# Nanobody mutations at a bacterial thioesterase interface

The target was a bacterial thioesterase.

Target sequence: MFWAIQGMAAELATGLPITLEIREAEQPISMLVLNNKANFSKKARGRIHFVCKDRARVKEAVAKTIATNESQTVWLTSVGTDQAGDVVSTFKFEWTLKAK

Starting nanobody, numbered sequentially along the chain: QVQLQESGGGLVQPGGSLRLSCAASGFTFRNNPMYWVRQAPEKGLEWVSTIMAGTGLTYYKDSVKGRFTVSRDNAKNTLYLQMNSLKPEDAAQYYCAKKIVIYDGGGYPIGSPMYRGQGTQVTVSS

Computed backbone of the complex, before any changes:
């Protein structure tokens, strides 16, 4: 599996919680990836599942964007596991949030 | 019509205190987060503090934490800013503000500009 395919799934796993939180806000907020980091610890074979467990960090970043009306950044982690349950990769994405 | 009227500014010495008030009308005050922003001469508008609706959670710009306290009285439709240990860099025109959310024809939010009052002047000098 190409690293770029893992990167796309990993990014989505961090972006989806942000999108859901913004949708619950009563005002428009833009989101954009600024930086990413990746570590590949096992050869990825078969279906790889990516999970982000940073819901609390997302809620805080969105709340601060609303409260301050200033850009906020947050690093979110996405961990990829294979069908055997082994970690094959870890991605970190720095997202920026800004009220429109 | 939304109206915000700030008061309580004045001249104080460094280390002094002031309490700003903002009288609000024309909207449901208790349902709205309220903001304090300031502008020094020839500078941009700077966020100072926010108090949320409902929860009443407060947020502060780092340079004013521990010195400023934002509060609200929903029964009086009034926002307050207690400013202690004032410094020369705190001198500015202070405004209370609220967001006005703009929606498209489908009811989706597309913008959230700030509405602010005329402001009240805070001057800090020895």
């Amino acid at each position: 599996m190409f690293w770029a395919i893992q990167g796309m799934a990993a990014e989505l796993a961090t972006g989806l919680p942000i999108t859901l939180e913004i949708r619950e806000a009563e005002q428009p907020i833009s989101m954009l990836v600024l930086n990413n980091k990746a570590n590949f610890s096992k050869k990825a074979r078969g279906r790889i599942h990516f999970v982000c467990k940073d819901r609390a960090r997302v809620k805080e970043a969105v709340a601060k964007t609303i409260a301050t009306n200033e850009s906020q950044t947050v690093w979110l982690t996405s961990v990829g596991t294979d069908q055997a349950g082994d970690v094959v990769s870890t991605f970190k994405f720095e997202w920026t949030l800004k009220a429109k | 019509q939304v109206q915000l009227q700030e008061s309580g500014g004045g001249l104080v010495q460094p280390g002094g205190s002031l309490r700003l008030s903002c009288a609000a009308s024309g909207f449901t005050f208790r349902n709205n987060p309220m903001y304090w922003v300031r502008q020094a001469p020839e500078k941009g508008l700077e966020w100072v503090s926010t108090i949320m609706a409902g929860t009443g959670l407060t947020y502060y710009k780092d340079s004013v934490k521990g010195r400023f306290t934002v509060s609200r009285d929903n029964a009086k439709n009034t926002l307050y800013l207690q400013m202690n240990s004032l410094k020369p860099e705190d001198a500015a025109q202070y405004y209370c503000a609220k967001k006005i959310v703009i929606y498209d024809g489908g009811g989706y939010p597309i913008g959230s500009p700030m509405y602010r009052g005329q402001g009240t002047q805070v001057t800090v000098s020895s």

All structures and outcomes here came from computation, and none was measured.

## CDR3 and its neighbours in CDR1 and CDR2

The first candidate combined V101P and G111A in CDR3, and was predicted to be neutral against the starting nanobody, which remained the reference. V101 had grazed target E26 and Q27, whereas proline made no lasting contact. Alanine, like glycine, only brushed target P28 and K100. Elsewhere, binder Y108 gained packing against target E26 and a hydrogen bond to the Q27 backbone, while binder M52 lost its contact with target A67, and binder K99 and P109 lost theirs with Q27. The gains and losses may have cancelled.

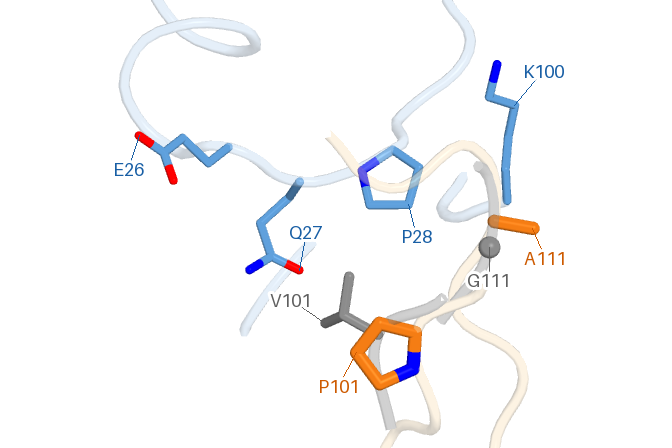
V101P and G111A near target E26, Q27, P28 and K100, with old side chains gray, new ones orange and target residues blue. Dashes in these pictures mark polar contacts in a single prediction; the description keeps to bonds found in a majority of the models.

Y35H in CDR1 together with S112F in CDR3 was predicted to be strongly deleterious. In the reference, Y35 hydrogen-bonded to the backbone of target I66, in a helix, and S112 bonded to the backbone of target K100 through both its main chain and its side chain. The candidate could not be placed reliably on the target. Each mutation removed a hydroxyl, so either could have been responsible.

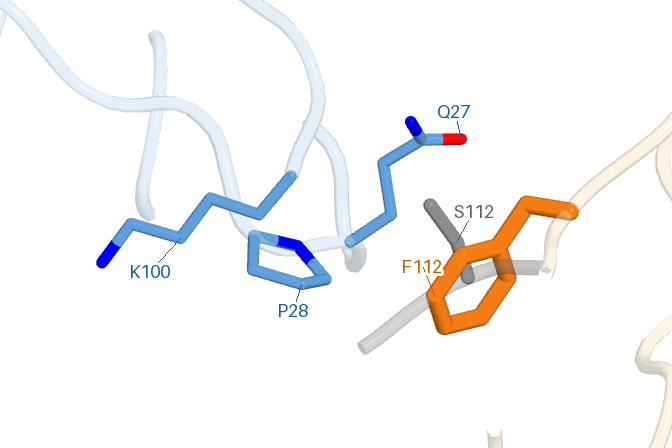
S112F beside target Q27, P28 and K100.

With D104R and I110G, both in CDR3, computed binding went down sharply. D104 had made no persistent contact and I110 had only skimmed target P28, so the contacts did not explain why no dependable complex emerged. The charge reversal or the flexibility of glycine may have altered the loop's shape.

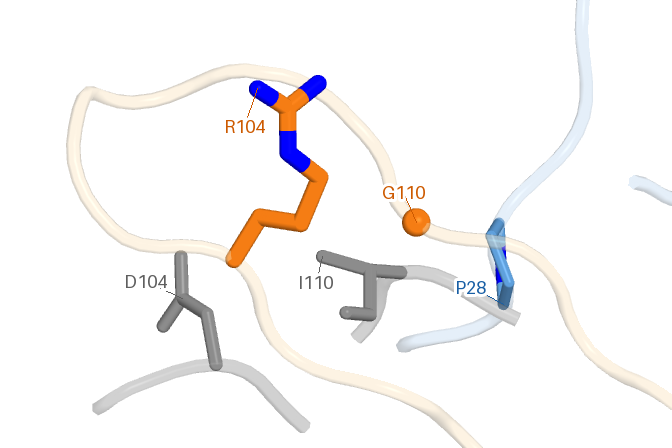
D104R and I110G with target P28.

Pairing Y59R in CDR2 with P109D in CDR3 had a large negative predicted effect. Y59 had rested against target A67, and P109 against Q27 and P28 in a target loop. The candidate's binding mode was uncertain. Both mutations put a charge where a ring had packed, which was plausibly costly, though their effects could not be separated.

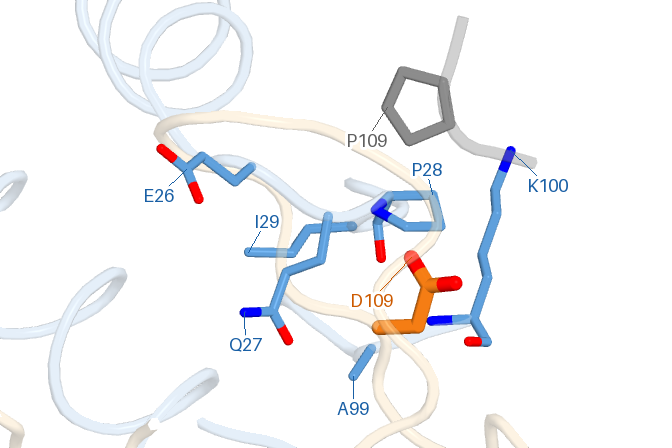
P109D laid onto the reference pose, with target E26, Q27, P28, I29, A99 and K100.

The candidate carrying Y35V and I110V was predicted to bind far worse, and had no trustworthy placement. Valine could not supply the hydrogen bond from Y35 to the backbone of target I66. I110V merely shortened a side chain in marginal contact with target P28, making Y35V the likelier cause, although it was not tested alone.

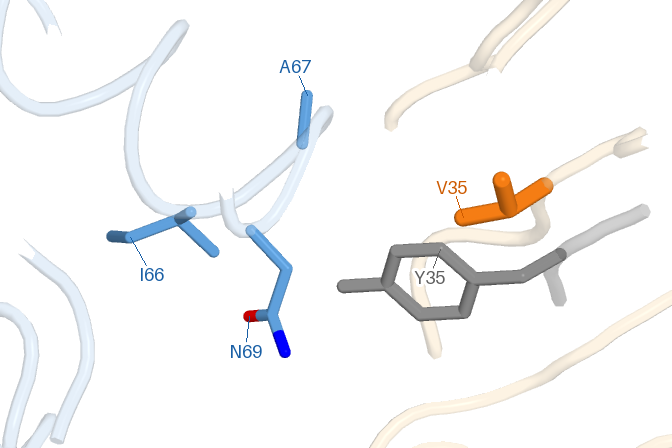
Y35V next to target I66, A67 and N69.

K99L in CDR3 was predicted to be strongly deleterious. The lysine had hydrogen-bonded to target Q27 and N69 and lain against N69, linking two target loops. With leucine, the complex was poorly defined. A branched hydrocarbon side chain offers no hydrogen bonds, and probably did not suit a site between two amides.

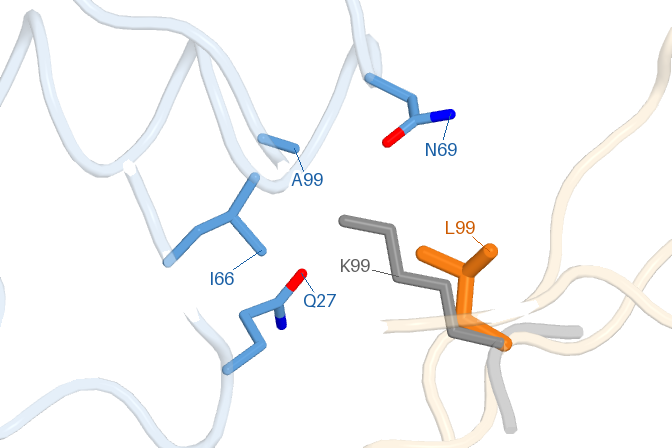
K99L laid onto the reference pose, with target Q27, I66, N69 and A99.

Computed binding went down with Y35F, and the nanobody's position became uncertain. Phenylalanine kept the ring and lacked only the hydroxyl, which pointed to the hydrogen bond with the backbone of target I66 as important. The drop was smaller than for the histidine and valine candidates, but each of those carried a second mutation.

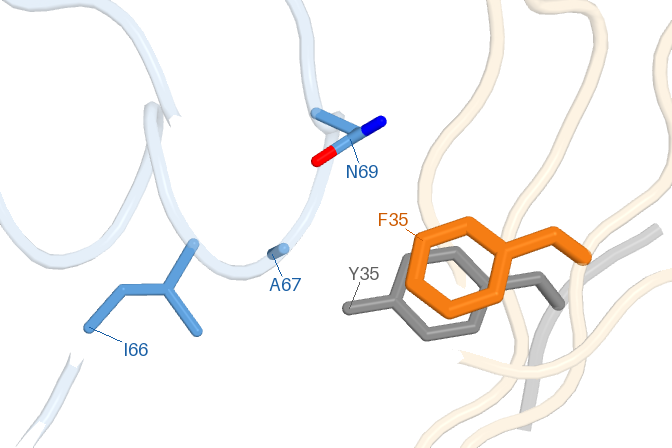
Y35F next to target I66, A67 and N69.

For S112W, the predicted effect was strongly negative. Serine had held CDR3 against the backbone of target K100, and no reliable arrangement was found with tryptophan. The large indole probably sacrificed the side-chain hydrogen bond and also kept the two main chains apart, a reading consistent with the earlier candidate containing S112F.

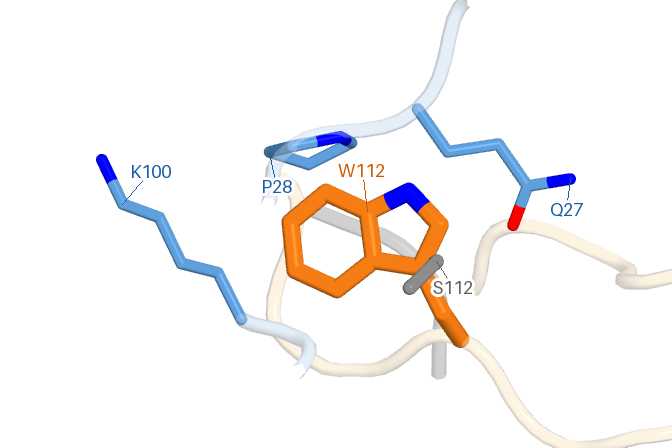
S112W beside target Q27, P28 and K100.

## Around target Q27 and P28

P33N in CDR1 was predicted to be beneficial and became the reference. Proline had made no sustained contact, while asparagine lightly touched target Q27 and I66. Such faint contacts explained the gain only in part. A polar side chain may have suited the neighbourhood of Q27, or removing proline may have relaxed the CDR1 backbone.

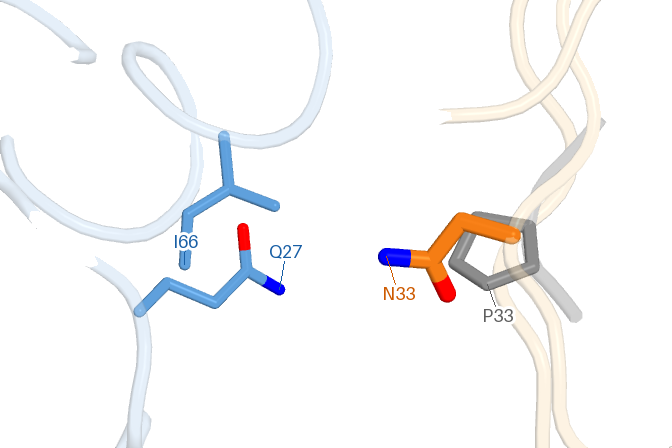
P33N with target Q27 and I66.

Added to this reference, G111D was predicted to be neutral and was not kept. Aspartate grazed target P28 and K100 just as glycine had, forming no salt bridge with the lysine. As with alanine earlier, the position seemed to have room for a side chain without making use of it.

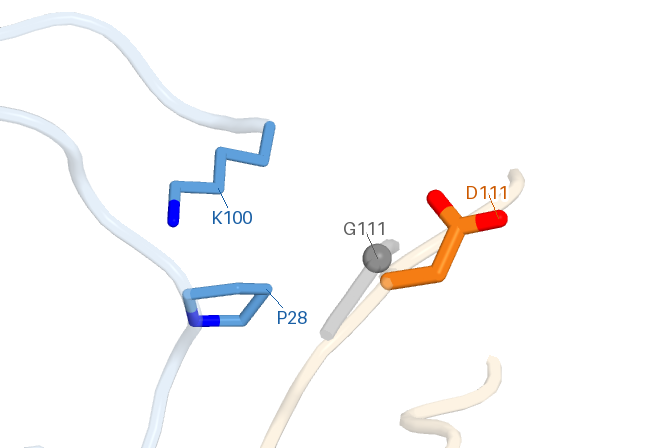
G111D near target P28 and K100.

When V101F was combined with G111D, computed binding went up, and both mutations joined P33N in the reference. V101 had by then only brushed target P28, whereas F101 packed against both Q27 and P28. D111 stayed peripheral. Binder Y108 also gained a hydrogen bond to the backbone of target I22 and contacts with target R23 and E26, while binder K99 lost its hydrogen bond to target N69. Because G111D alone had been neutral, phenylalanine was the likely source of the gain. Aromatic rings often stack well on proline, and this one apparently covered a surface that valine and proline were too small to cover.

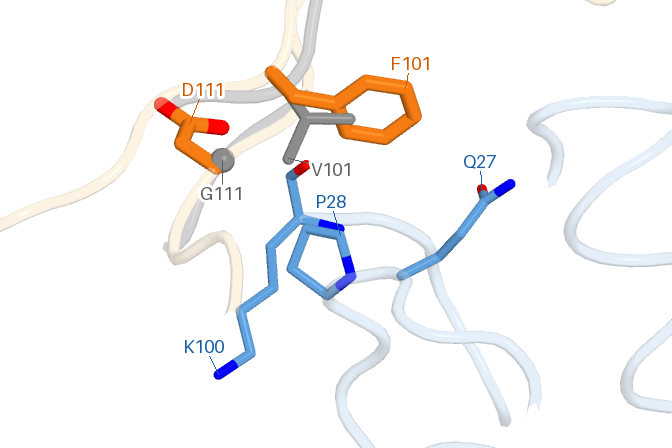
V101F and G111D with target Q27, P28 and K100.

## The CDR2 face and the flanks of CDR3

T50D with Y59F, both in CDR2, was predicted to bind far worse. T50 had both packed against target A67 and hydrogen-bonded to its backbone, and Y59 had leaned on the same alanine. The candidate gave no credible complex. Aspartate normally cannot donate a hydrogen bond to a backbone carbonyl and is costly to bury, although the missing tyrosine hydroxyl could also have mattered.

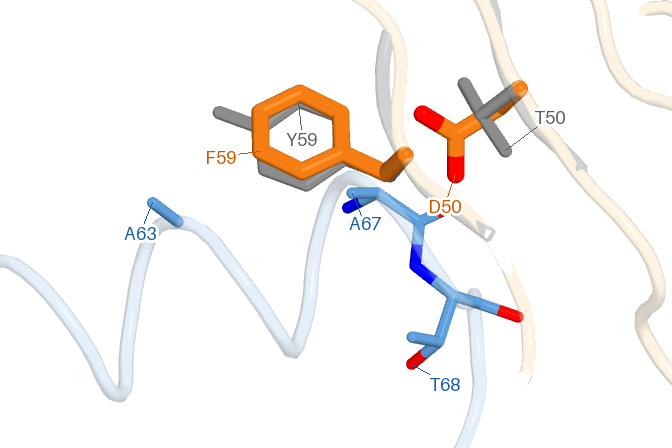
T50D and Y59F laid onto the reference pose, with target A63, A67 and T68.

The combination of T50Q and Y59F also had a large negative predicted effect, leaving the contacts around target A67 unresolved. Glutamine is uncharged, so charge alone could not account for both results. It may have been too long for the space threonine filled, but Y59F was common to both candidates and remained a possible cause.

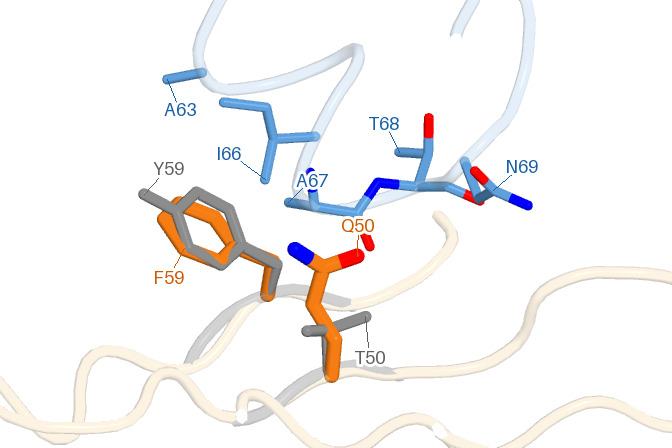
T50Q and Y59F laid onto the reference pose, with target A63, I66, A67, T68 and N69.

S112W, made this time on the updated reference, was again predicted to be strongly deleterious. Here serine sat against target P28 as well as bonding to the backbone of target K100, and the tryptophan version could not be positioned with confidence. The mutations gained elsewhere had apparently not made room for bulk at this site.

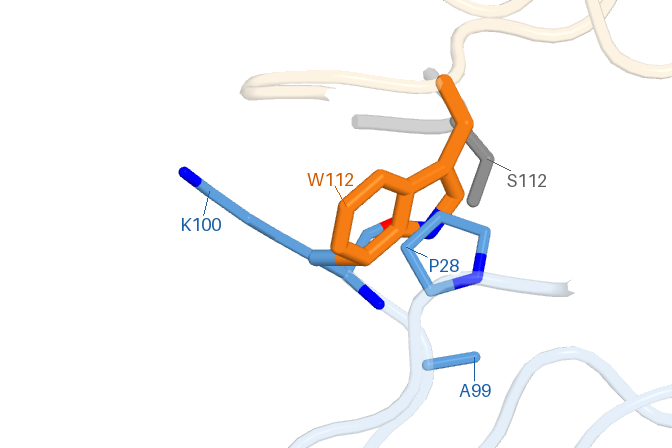
S112W beside target P28, A99 and K100.

The predicted effect of M52F in CDR2 was positive, and it was carried into the reference. Methionine at this stage made only glancing contact with target I66, whereas phenylalanine lay against both I66 and A67. A broad, rigid ring probably covered this nonpolar patch of helix more fully than a flexible chain.

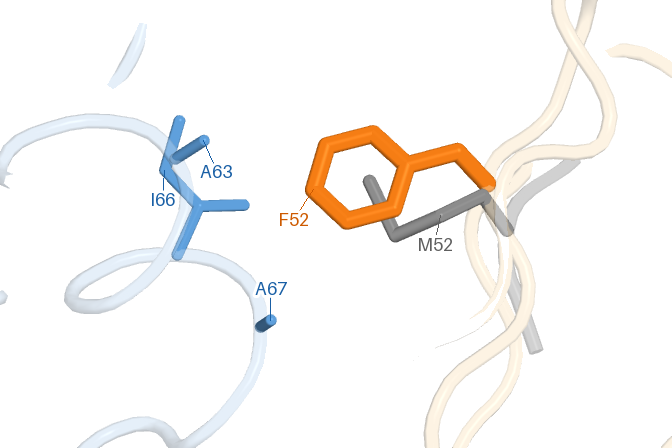
M52F with target A63, I66 and A67.

Y108R in CDR3 left computed binding about the same, and the reference kept tyrosine. Y108 had hydrogen-bonded to the backbones of target I22 and Q27 and nestled against R23, E26 and Q27, while arginine held no stable contact. The contacts did not explain this tolerance, which suggested that a well-connected residue need not be an essential one.

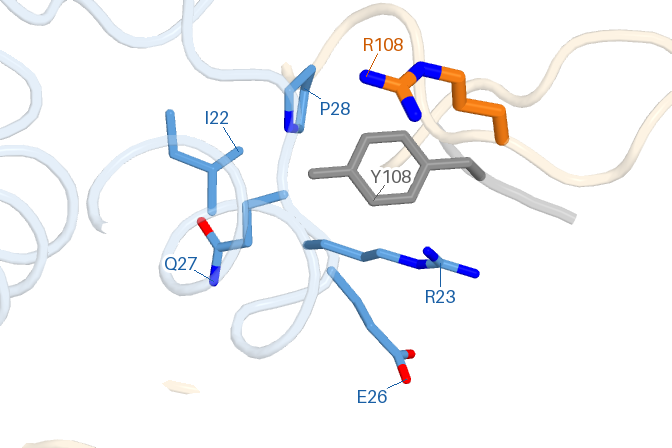
Y108R with target I22, R23, E26, Q27 and P28.

F52Y sent computed binding steeply down. The phenylalanine had covered target I66 and A67, and with tyrosine no convincing placement remained. The only difference was a hydroxyl, which may have collided with the helix or been buried without a partner.

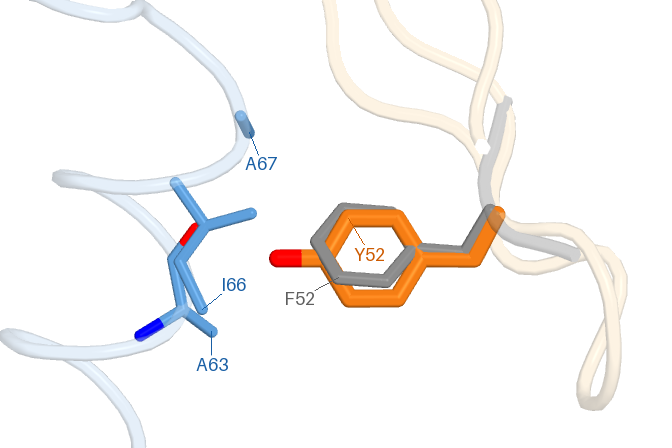
F52Y laid onto the reference pose, with target A63, I66 and A67.

The Y59D candidate was predicted to bind far worse, and its orientation on the target was unclear. A short carboxylate probably could not replace the ring that had rested on target A67. Together with the candidate containing Y59R, this suggested that the site favored packing surface over charge of either sign.

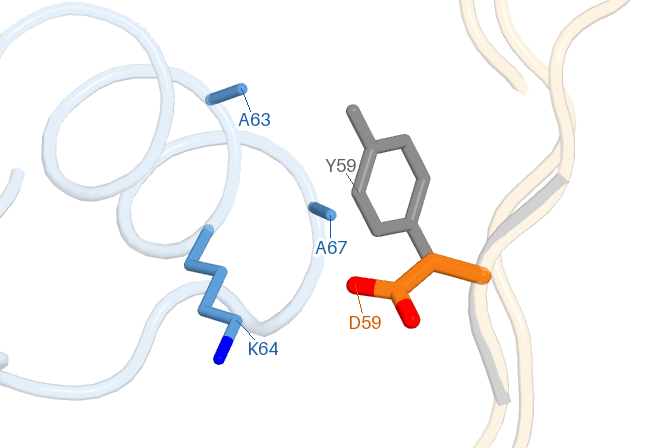
Y59D laid onto the reference pose, with target A63, K64 and A67.

T50S was predicted to be strongly deleterious, with no reliable model of the complex. Serine retained a hydroxyl that could in principle bond to the backbone of target A67, but lacked threonine's methyl group. That methyl probably packed against the alanine or held the hydroxyl in position. A need for threonine's exact shape would also fit the aspartate and glutamine candidates.

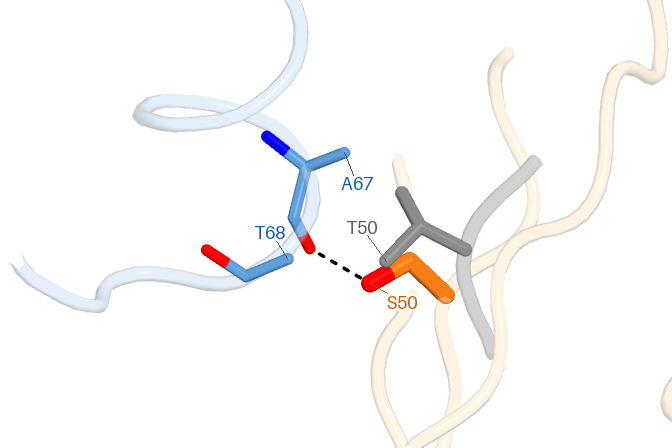
T50S beside target A67 and T68.

## The whole interface

The best design carried P33N, M52F, V101F and G111D. It was predicted to bind far better than the starting nanobody, and its interface was modelled with confidence.

Final sequence: QVQLQESGGGLVQPGGSLRLSCAASGFTFRNNNMYWVRQAPEKGLEWVSTIFAGTGLTYYKDSVKGRFTVSRDNAKNTLYLQMNSLKPEDAAQYYCAKKIFIYDGGGYPIDSPMYRGQGTQVTVSS

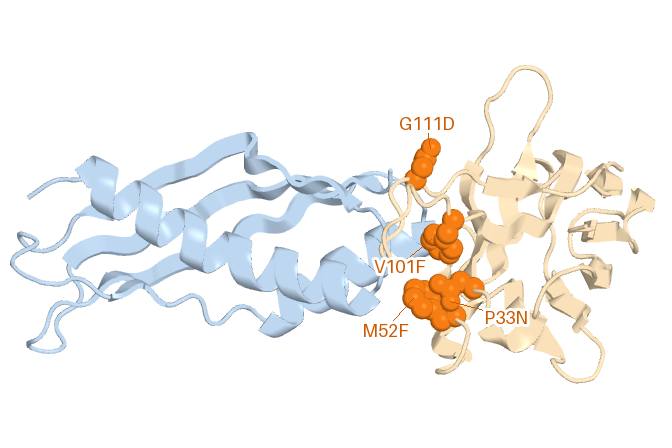
The whole final complex, with the target pale blue, the binder pale orange and the side chains that differ from the start as orange spheres.

The predictions favored a binder that gripped the target helix at I66 to T68 while CDR3 covered the loop at E26 to P28 and paired with the backbone of target K100. At the helix, they favored binder Y35 and T50 for hydrogen bonds to the target backbone, phenylalanine at position 52 and tyrosine at 59 for packing. Framework W47 also contacted the helix, and binder M114 lay against target N69, but neither was varied.

On the loop side, the predictions favored asparagine over proline at binder position 33, lysine at 99 to bond with target Q27, an aromatic ring at 101 over target Q27 and P28, and a small serine at 112. Binder P109 packed on the same loop, though it was only mutated as part of a pair. Position 108 tolerated arginine, and 111 tolerated alanine or aspartate.

The changes to avoid, by these predictions, were bulk at binder position 112, leucine at 99, charge in place of the ring at 59, and even small alterations against the helix: removing the hydroxyl of Y35, removing the methyl of T50 or adding a hydroxyl to F52.